Researcher: The binder covers a helical surface, rich in arginines and aromatic side chains, on the RNA polymerase sigma-70 region 2 domain-containing protein from Nocardia panacis.

The target sequence is: MAGMESARRGGGRIARERATVDERLRRLLRAAGAGDRAAFRRFYRMTAPRAYGLALRISNDRAVAEEVTREVYLRMWSAARQSAVDGAAEWGGPMGWVIALTHRAAIERLRDAAEFGCGSGHSISDPAEWPGARTGDRAILGPIYFGGRTYREAAQRLSLPVAVVRARLVAVLSGLAGECADG

The starting minibinder, 66 residues long, is: SMSDEEYEEARERLSELIKNGDSNEEIKKRVSSEELSEIQLRLMENPDDDDAITDDILDIWLDDAE

Modeller: All structures and outcomes here are predicted rather than measured, so real binding may differ. Each step is compared with the baseline, the best design up to that point.

Researcher: The binder's Trp61 rests against target Tyr44 and Arg70. Tell me plainly whether Trp61 to Phe helps or harms predicted binding.

Modeller: It harms it greatly. The binder has no reliable placement on the target. Phenylalanine is still aromatic, but probably covers too little of the surface beneath tryptophan's double ring.

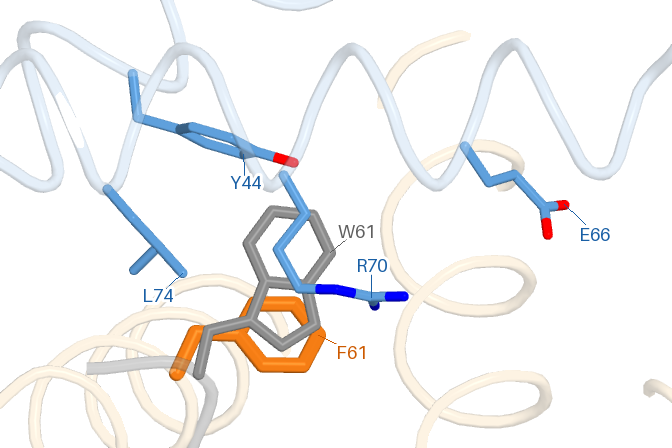
Trp61 to Phe, with the old side chain gray, the new one orange, and target Tyr44, Glu66, Arg70 and Leu74 blue. Throughout, dashed lines are the polar contacts of just the one model drawn; the text follows the consensus of the predictions, so the two can differ.

Researcher: Binder Asp59 forms salt bridges with target Arg37 and Arg41. Does Asp59 to Gln represent an improvement in modelled binding?

Modeller: No, a large regression, leaving the bound arrangement uncertain. Glutamine can form hydrogen bonds, but these arginines seem to need a negative charge.

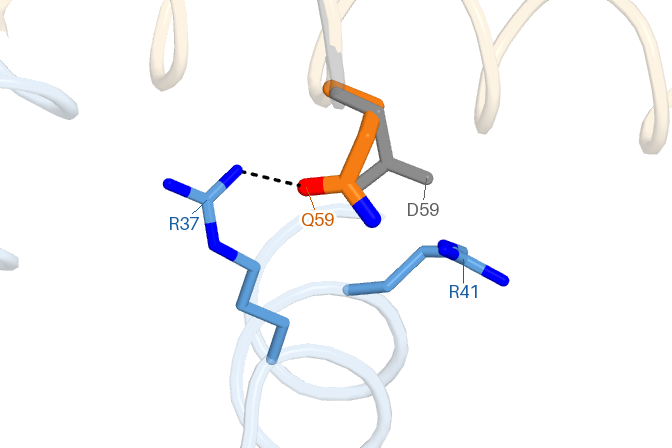
Asp59 to Gln beside target Arg37 and Arg41.

Researcher: Binder Leu41 touches target Tyr52, Arg62 and Glu66, and Leu58 touches target Phe40, Arg41 and Tyr44. The binder's own Glu66 pairs with target Arg37. Does combining Leu41 to Ala, Leu58 to Val and Glu66 to Gln sacrifice binding strength?

Modeller: Yes, much predicted strength is sacrificed, and no dependable complex emerges. Shrinking both leucines while removing a charge may cost too much contact, though no substitution can be singled out.

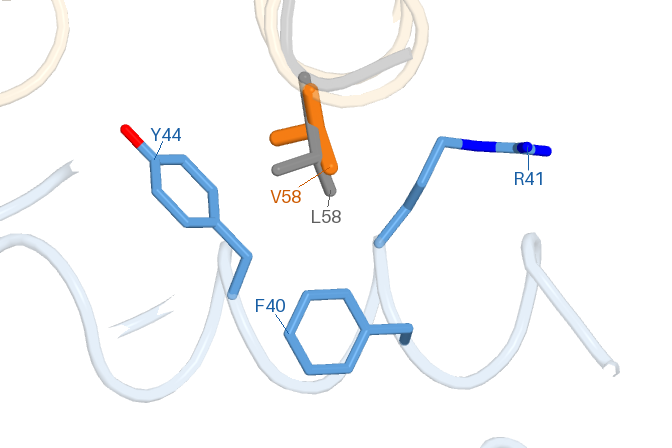
Leu58 to Val with target Phe40, Arg41 and Tyr44.

Researcher: Binder Leu62 lies against target Arg37, Phe40 and Trp77, and Trp61 against target Tyr44 and Arg70. Do Trp61 to Tyr and Leu62 to Ile together help or harm?

Modeller: They harm predicted binding severely, and the binder's position becomes doubtful. I suspect the lost tryptophan, since replacing it alone is also damaging.

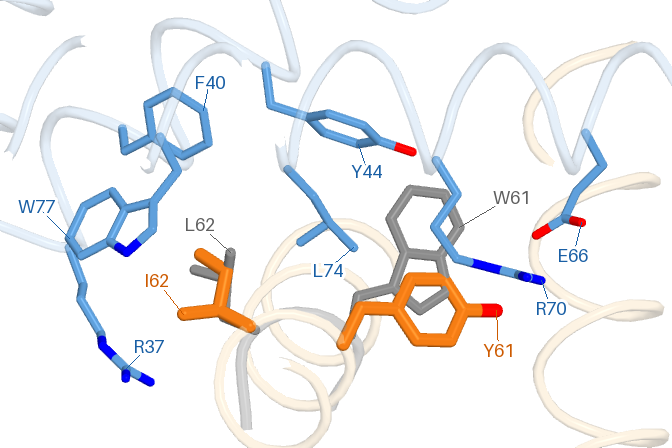
Leu62 to Ile and Trp61 to Tyr among target Arg37, Phe40, Tyr44, Arg70 and Trp77.

Researcher: Binder Asp51 makes a salt bridge with target Arg45. This step joins Asp51 to Glu with Leu41 to Ala, facing target Tyr52, Arg62 and Glu66, and binder Glu66 to Gln, facing target Arg37. Is that an improvement?

Modeller: Yes, a predicted improvement, and all three enter the baseline. Glu51 keeps the salt bridge, Ala41 touches only Tyr52, and Gln66 just grazes Arg37. Binder Met44 gains contact with target Ala48 and Pro49, and binder Ser37 with target Glu66.

The smaller alanine may let its helix settle differently, but the credit belongs to the set. Because Ala41 and Gln66 are tolerated here, Leu58 to Val becomes the likelier culprit in the earlier combination.

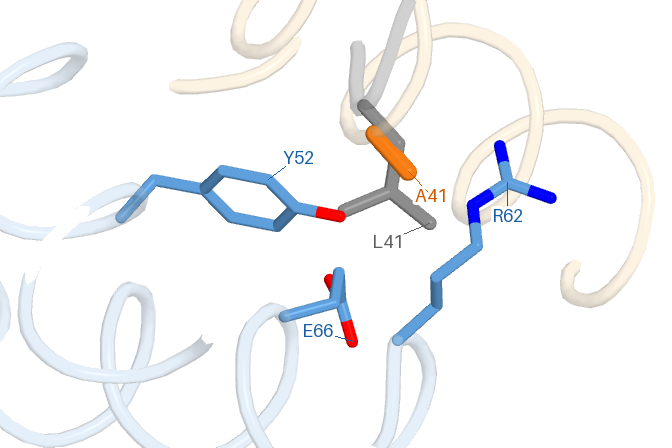
Leu41 to Ala near target Tyr52, Arg62 and Glu66.

Researcher: Binder Glu45 hydrogen-bonds to target Tyr52 and pairs with Arg62. Binder Asp55 touches target Arg41 and pairs with Arg45. Does Glu45 to Asp with Asp55 to Arg sacrifice strength?

Modeller: Yes, expected strength falls sharply, with no trustworthy docking. Aspartate may not reach glutamate's partners, and the new arginine probably repels the target's arginines.

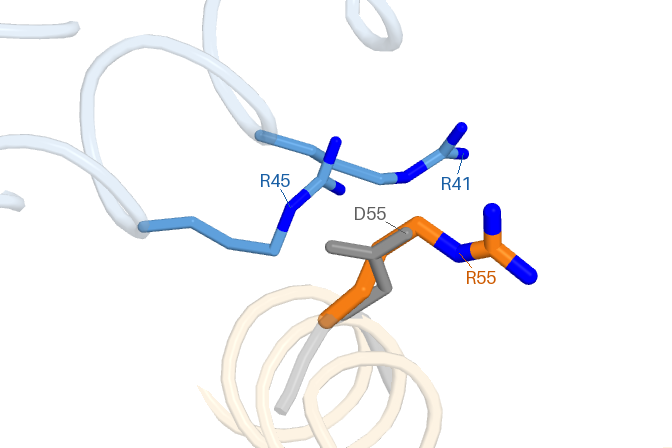
Asp55 to Arg, overlaid on the earlier design's pose, with target Arg41 and Arg45.

Researcher: Binder Arg42 sits near the similarly charged target Arg62. Does Arg42 to Lys help or harm when combined with Asp55 to Pro, which replaces a partner of target Arg41 and Arg45?

Modeller: The pair harms modelled binding badly, and the interface is unresolved. Lysine keeps the positive charge, while proline removes a salt bridge and probably disrupts the binder's fourth helix.

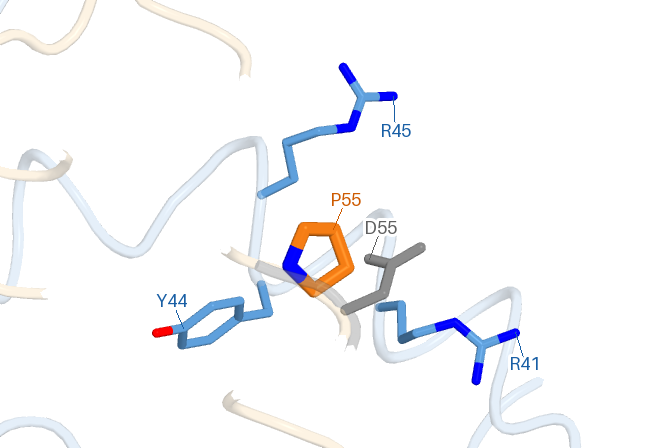
Asp55 to Pro beside target Arg41, Tyr44 and Arg45.

Researcher: Binder Glu51 forms a salt bridge with target Arg45. Does Glu51 to Arg improve predicted binding?

Modeller: No, it is a regression. Arg51 still touches Arg45, but attraction becomes repulsion, the likely cause. Binder Met44 also trades target Pro49 for Thr69, binder Ala41 gains target Glu66, and binder Asp59 stops packing against target Arg41.

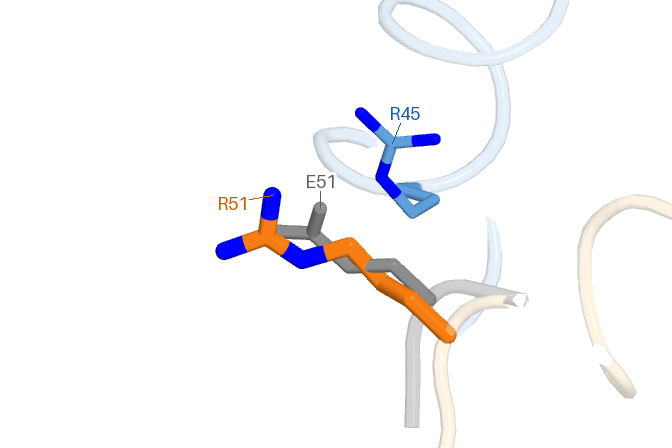
Glu51 to Arg opposite target Arg45.

Researcher: Binder Met44 covers target Ala48, Pro49 and Tyr52. Does Met44 to Leu sacrifice strength?

Modeller: No, predicted strength improves, and Leu44 joins the baseline. It keeps those contacts and adds target Tyr44, while binder Ser37 now hydrogen-bonds to target Glu66. Branched, less flexible leucine plausibly fits this nonpolar patch more snugly.

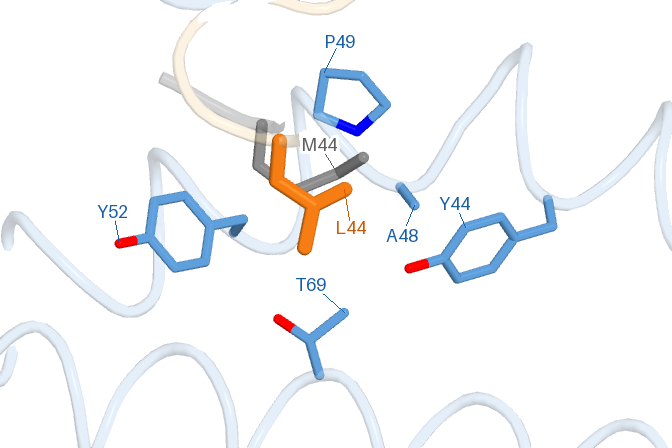
Met44 to Leu with target Tyr44, Ala48, Pro49, Tyr52 and Thr69.

Researcher: Binder Ala41 now touches target Tyr52, Arg62 and Glu66, Arg42 is near target Arg62, and Glu51 pairs with target Arg45. Tell me whether Ala41 to Tyr, Arg42 to Asn and Glu51 to Lys help or harm.

Modeller: Together they harm computed binding greatly. Tyr41 touches only Arg62, Asn42 has no lasting contact, and Lys51 meets Arg45 without a salt bridge. Binder Leu44 loses target Ala48 and Pro49, and binder Glu45 its hydrogen bond to Tyr52, suggesting that the bulky tyrosine pushes the helix away. New contacts from binder Pro47 to target Arg45 and binder Trp61 to target Thr69 do not compensate.

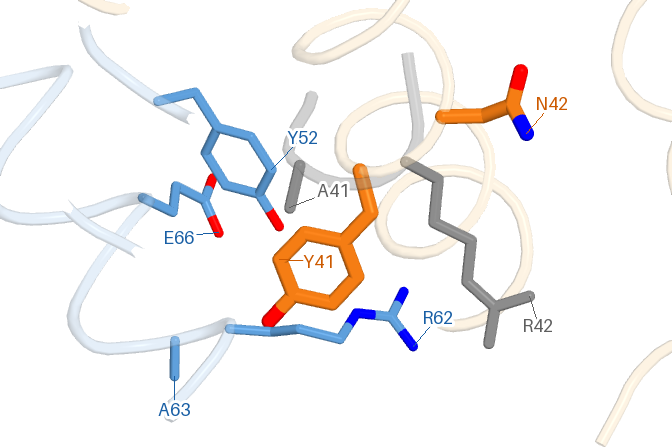
Ala41 to Tyr and Arg42 to Asn near target Tyr52, Arg62, Ala63 and Glu66.

Researcher: Binder Ser37 hydrogen-bonds to target Glu66, and Asp55 meets target Arg41 and Arg45. Is Ser37 to Arg with Asp55 to Tyr an improvement?

Modeller: No, a large predicted regression, without a credible bound position. Both side chains grow and an acid disappears, so crowding or the missing salt bridge could be responsible.

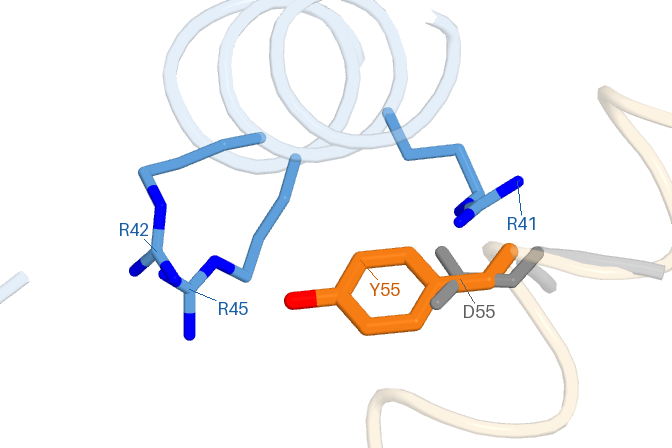
Asp55 to Tyr beside the target's Arg41, Arg42 and Arg45.

Researcher: Binder Ala41, Leu44 and Glu45 all touch target Tyr52, with Leu44 also covering the nonpolar patch and Glu45 pairing with target Arg62. Do Ala41 to Ser, Leu44 to Ala and Glu45 to Pro sacrifice strength?

Modeller: Yes, the predicted loss is large, and the binder cannot be placed with confidence. The set probably strips away packing and charge pairing, and proline may distort the third helix.

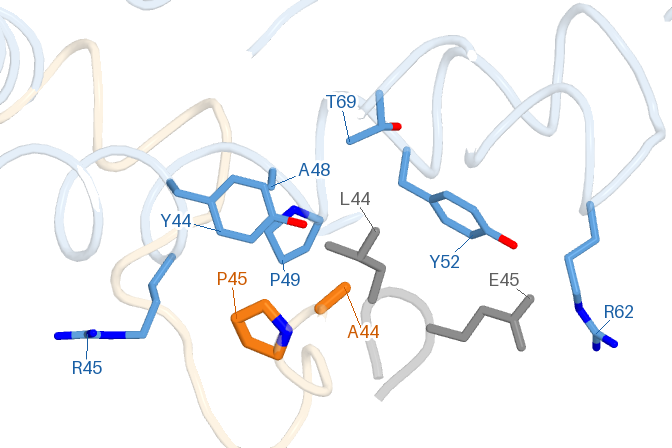
Leu44 to Ala and Glu45 to Pro, overlaid on the earlier design's pose, with target Tyr44, Ala48, Pro49, Tyr52 and Arg62.

Researcher: Binder Gln40 hydrogen-bonds to target Tyr44, and Leu62 contacts target Arg37, Phe40 and Trp77. Do Gln40 to Met and Leu62 to Ile help or harm?

Modeller: They help predicted binding, and both enter the baseline. Met40 lies against Tyr44, Ile62 keeps leucine's partners, and binder Trp61 gains target Glu66. Nonpolar packing may suit Tyr44 better than the hydrogen bond, though neither substitution is isolated. Isoleucine's acceptance here also points toward Trp61 to Tyr as the problem in their earlier pairing.

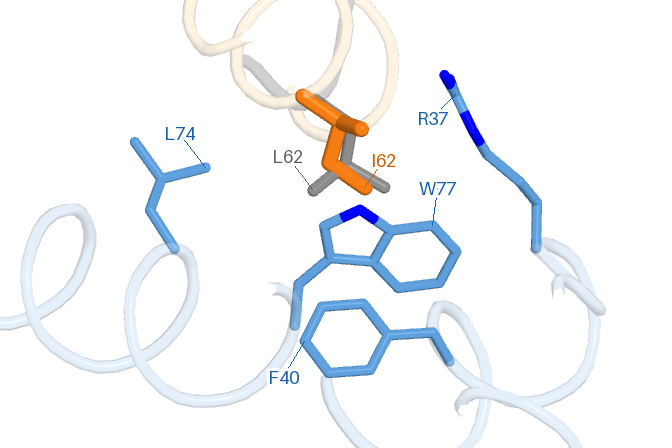
Leu62 to Ile among target Arg37, Phe40, Leu74 and Trp77.

Researcher: Binder Thr54 rests on target Tyr44, while binder Ile53 has no consistent target contact. Does Ile53 to Ala with Thr54 to Gln represent an improvement?

Modeller: No, a large regression in expected binding. Gln54 only brushes target Tyr44 and Arg45, Ala53 stays out of contact, and binder Trp61 loses target Glu66. Compact threonine probably fits better, and Ile53 may support the binder's own fold.

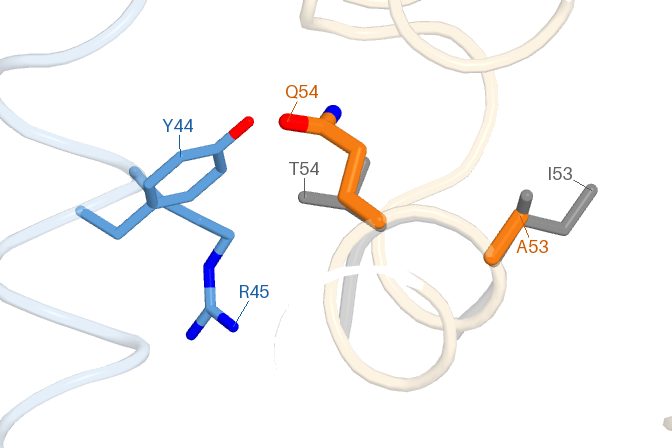
Thr54 to Gln and Ile53 to Ala with target Tyr44 and Arg45.

Researcher: Binder Asn24 has no regular target partner, Arg42 neighbours target Arg62, and Thr54 touches target Tyr44. Do Asn24 to Lys, Arg42 to Tyr and Thr54 to Gln sacrifice strength?

Modeller: Yes, modelled strength drops. Neither Lys24 nor Tyr42 holds a contact, and Gln54 again skims target Tyr44 and Arg45. Target Arg62 loses its salt bridge to binder Glu38 and its contact with binder Ala41. These losses may outweigh any relief from removing Arg42's charge.

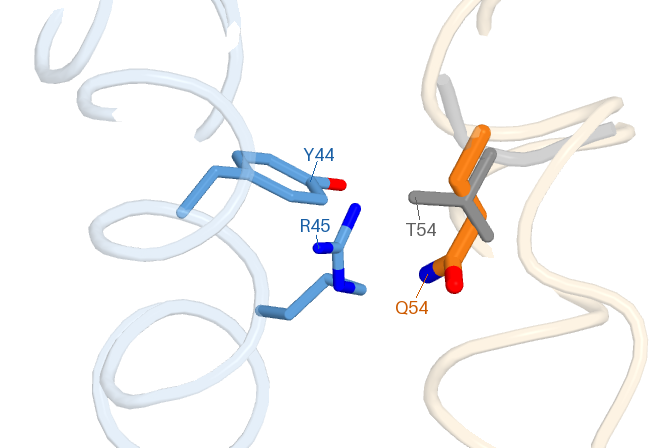
Thr54 to Gln beside target Tyr44 and Arg45.

Researcher: Binder Met40 touches target Tyr44, Asp55 meets target Arg41 and Arg45, and Trp61 spans target Tyr44, Glu66 and Arg70. Do Met40 to Leu, Asp55 to Gln and Trp61 to Phe help or harm?

Modeller: They harm predicted binding greatly, leaving no convincing complex. Trp61 to Phe is damaging alone and could be sufficient, so this says little about the other substitutions.

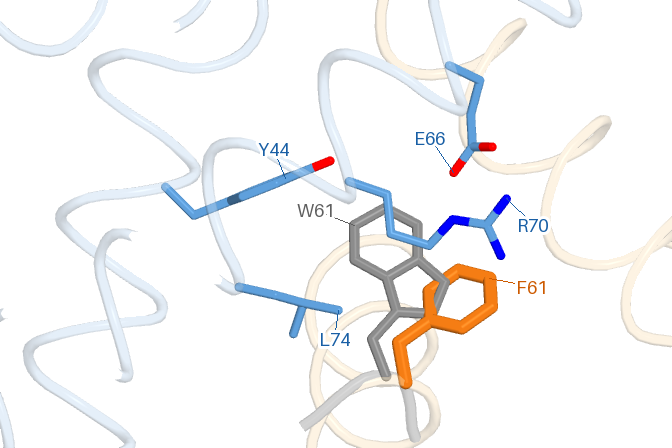
Trp61 to Phe, overlaid on the earlier design's pose, with target Tyr44, Glu66, Arg70 and Leu74.

Researcher: Which design is best overall?

Modeller: The one carrying Gln40 to Met, Leu41 to Ala, Met44 to Leu, Asp51 to Glu, Leu62 to Ile and Glu66 to Gln. It is predicted to bind far better than the start, with a confidently modelled interface.

Its sequence is: SMSDEEYEEARERLSELIKNGDSNEEIKKRVSSEELSEIMARLLENPDDDEAITDDILDIWIDDAQ

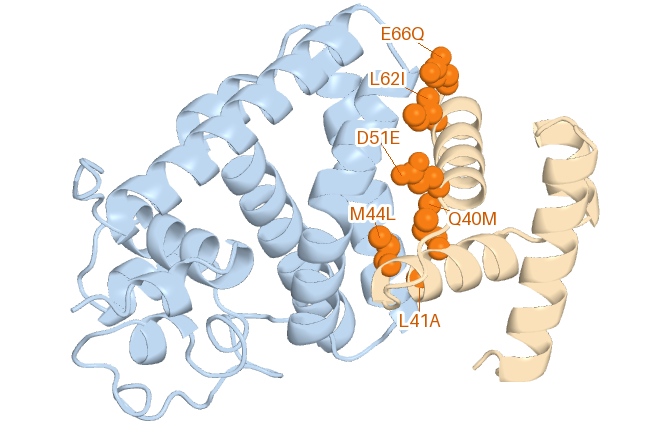
The whole final complex, with the target pale blue, the binder pale orange, and side chains that differ from the start as orange spheres.

Researcher: What does this target want from a binder?

Modeller: The predictions favor acids facing its arginines: binder Glu38 and Glu45 toward target Arg62, Glu51 and Asp55 toward target Arg45, Asp59 toward target Arg37 and Arg41, and Asp63 toward target Arg37. Single substitutions support this at positions 51 and 59, whereas Asp55 changes only alongside other residues.

They also favor well-fitted nonpolar groups, most clearly binder Trp61 over target Tyr44 and Arg70, and binder Leu44 over target Ala48, Pro49 and Tyr52. Combined steps suggest keeping binder position 41 small, with Met40, Thr54, Leu58 and Ile62 covering the aromatic surface formed by target Tyr44, Phe40 and Trp77. They disfavor smaller rings at binder position 61, neutralizing position 59, a positive charge facing target Arg45 and, less certainly, proline in either contact helix.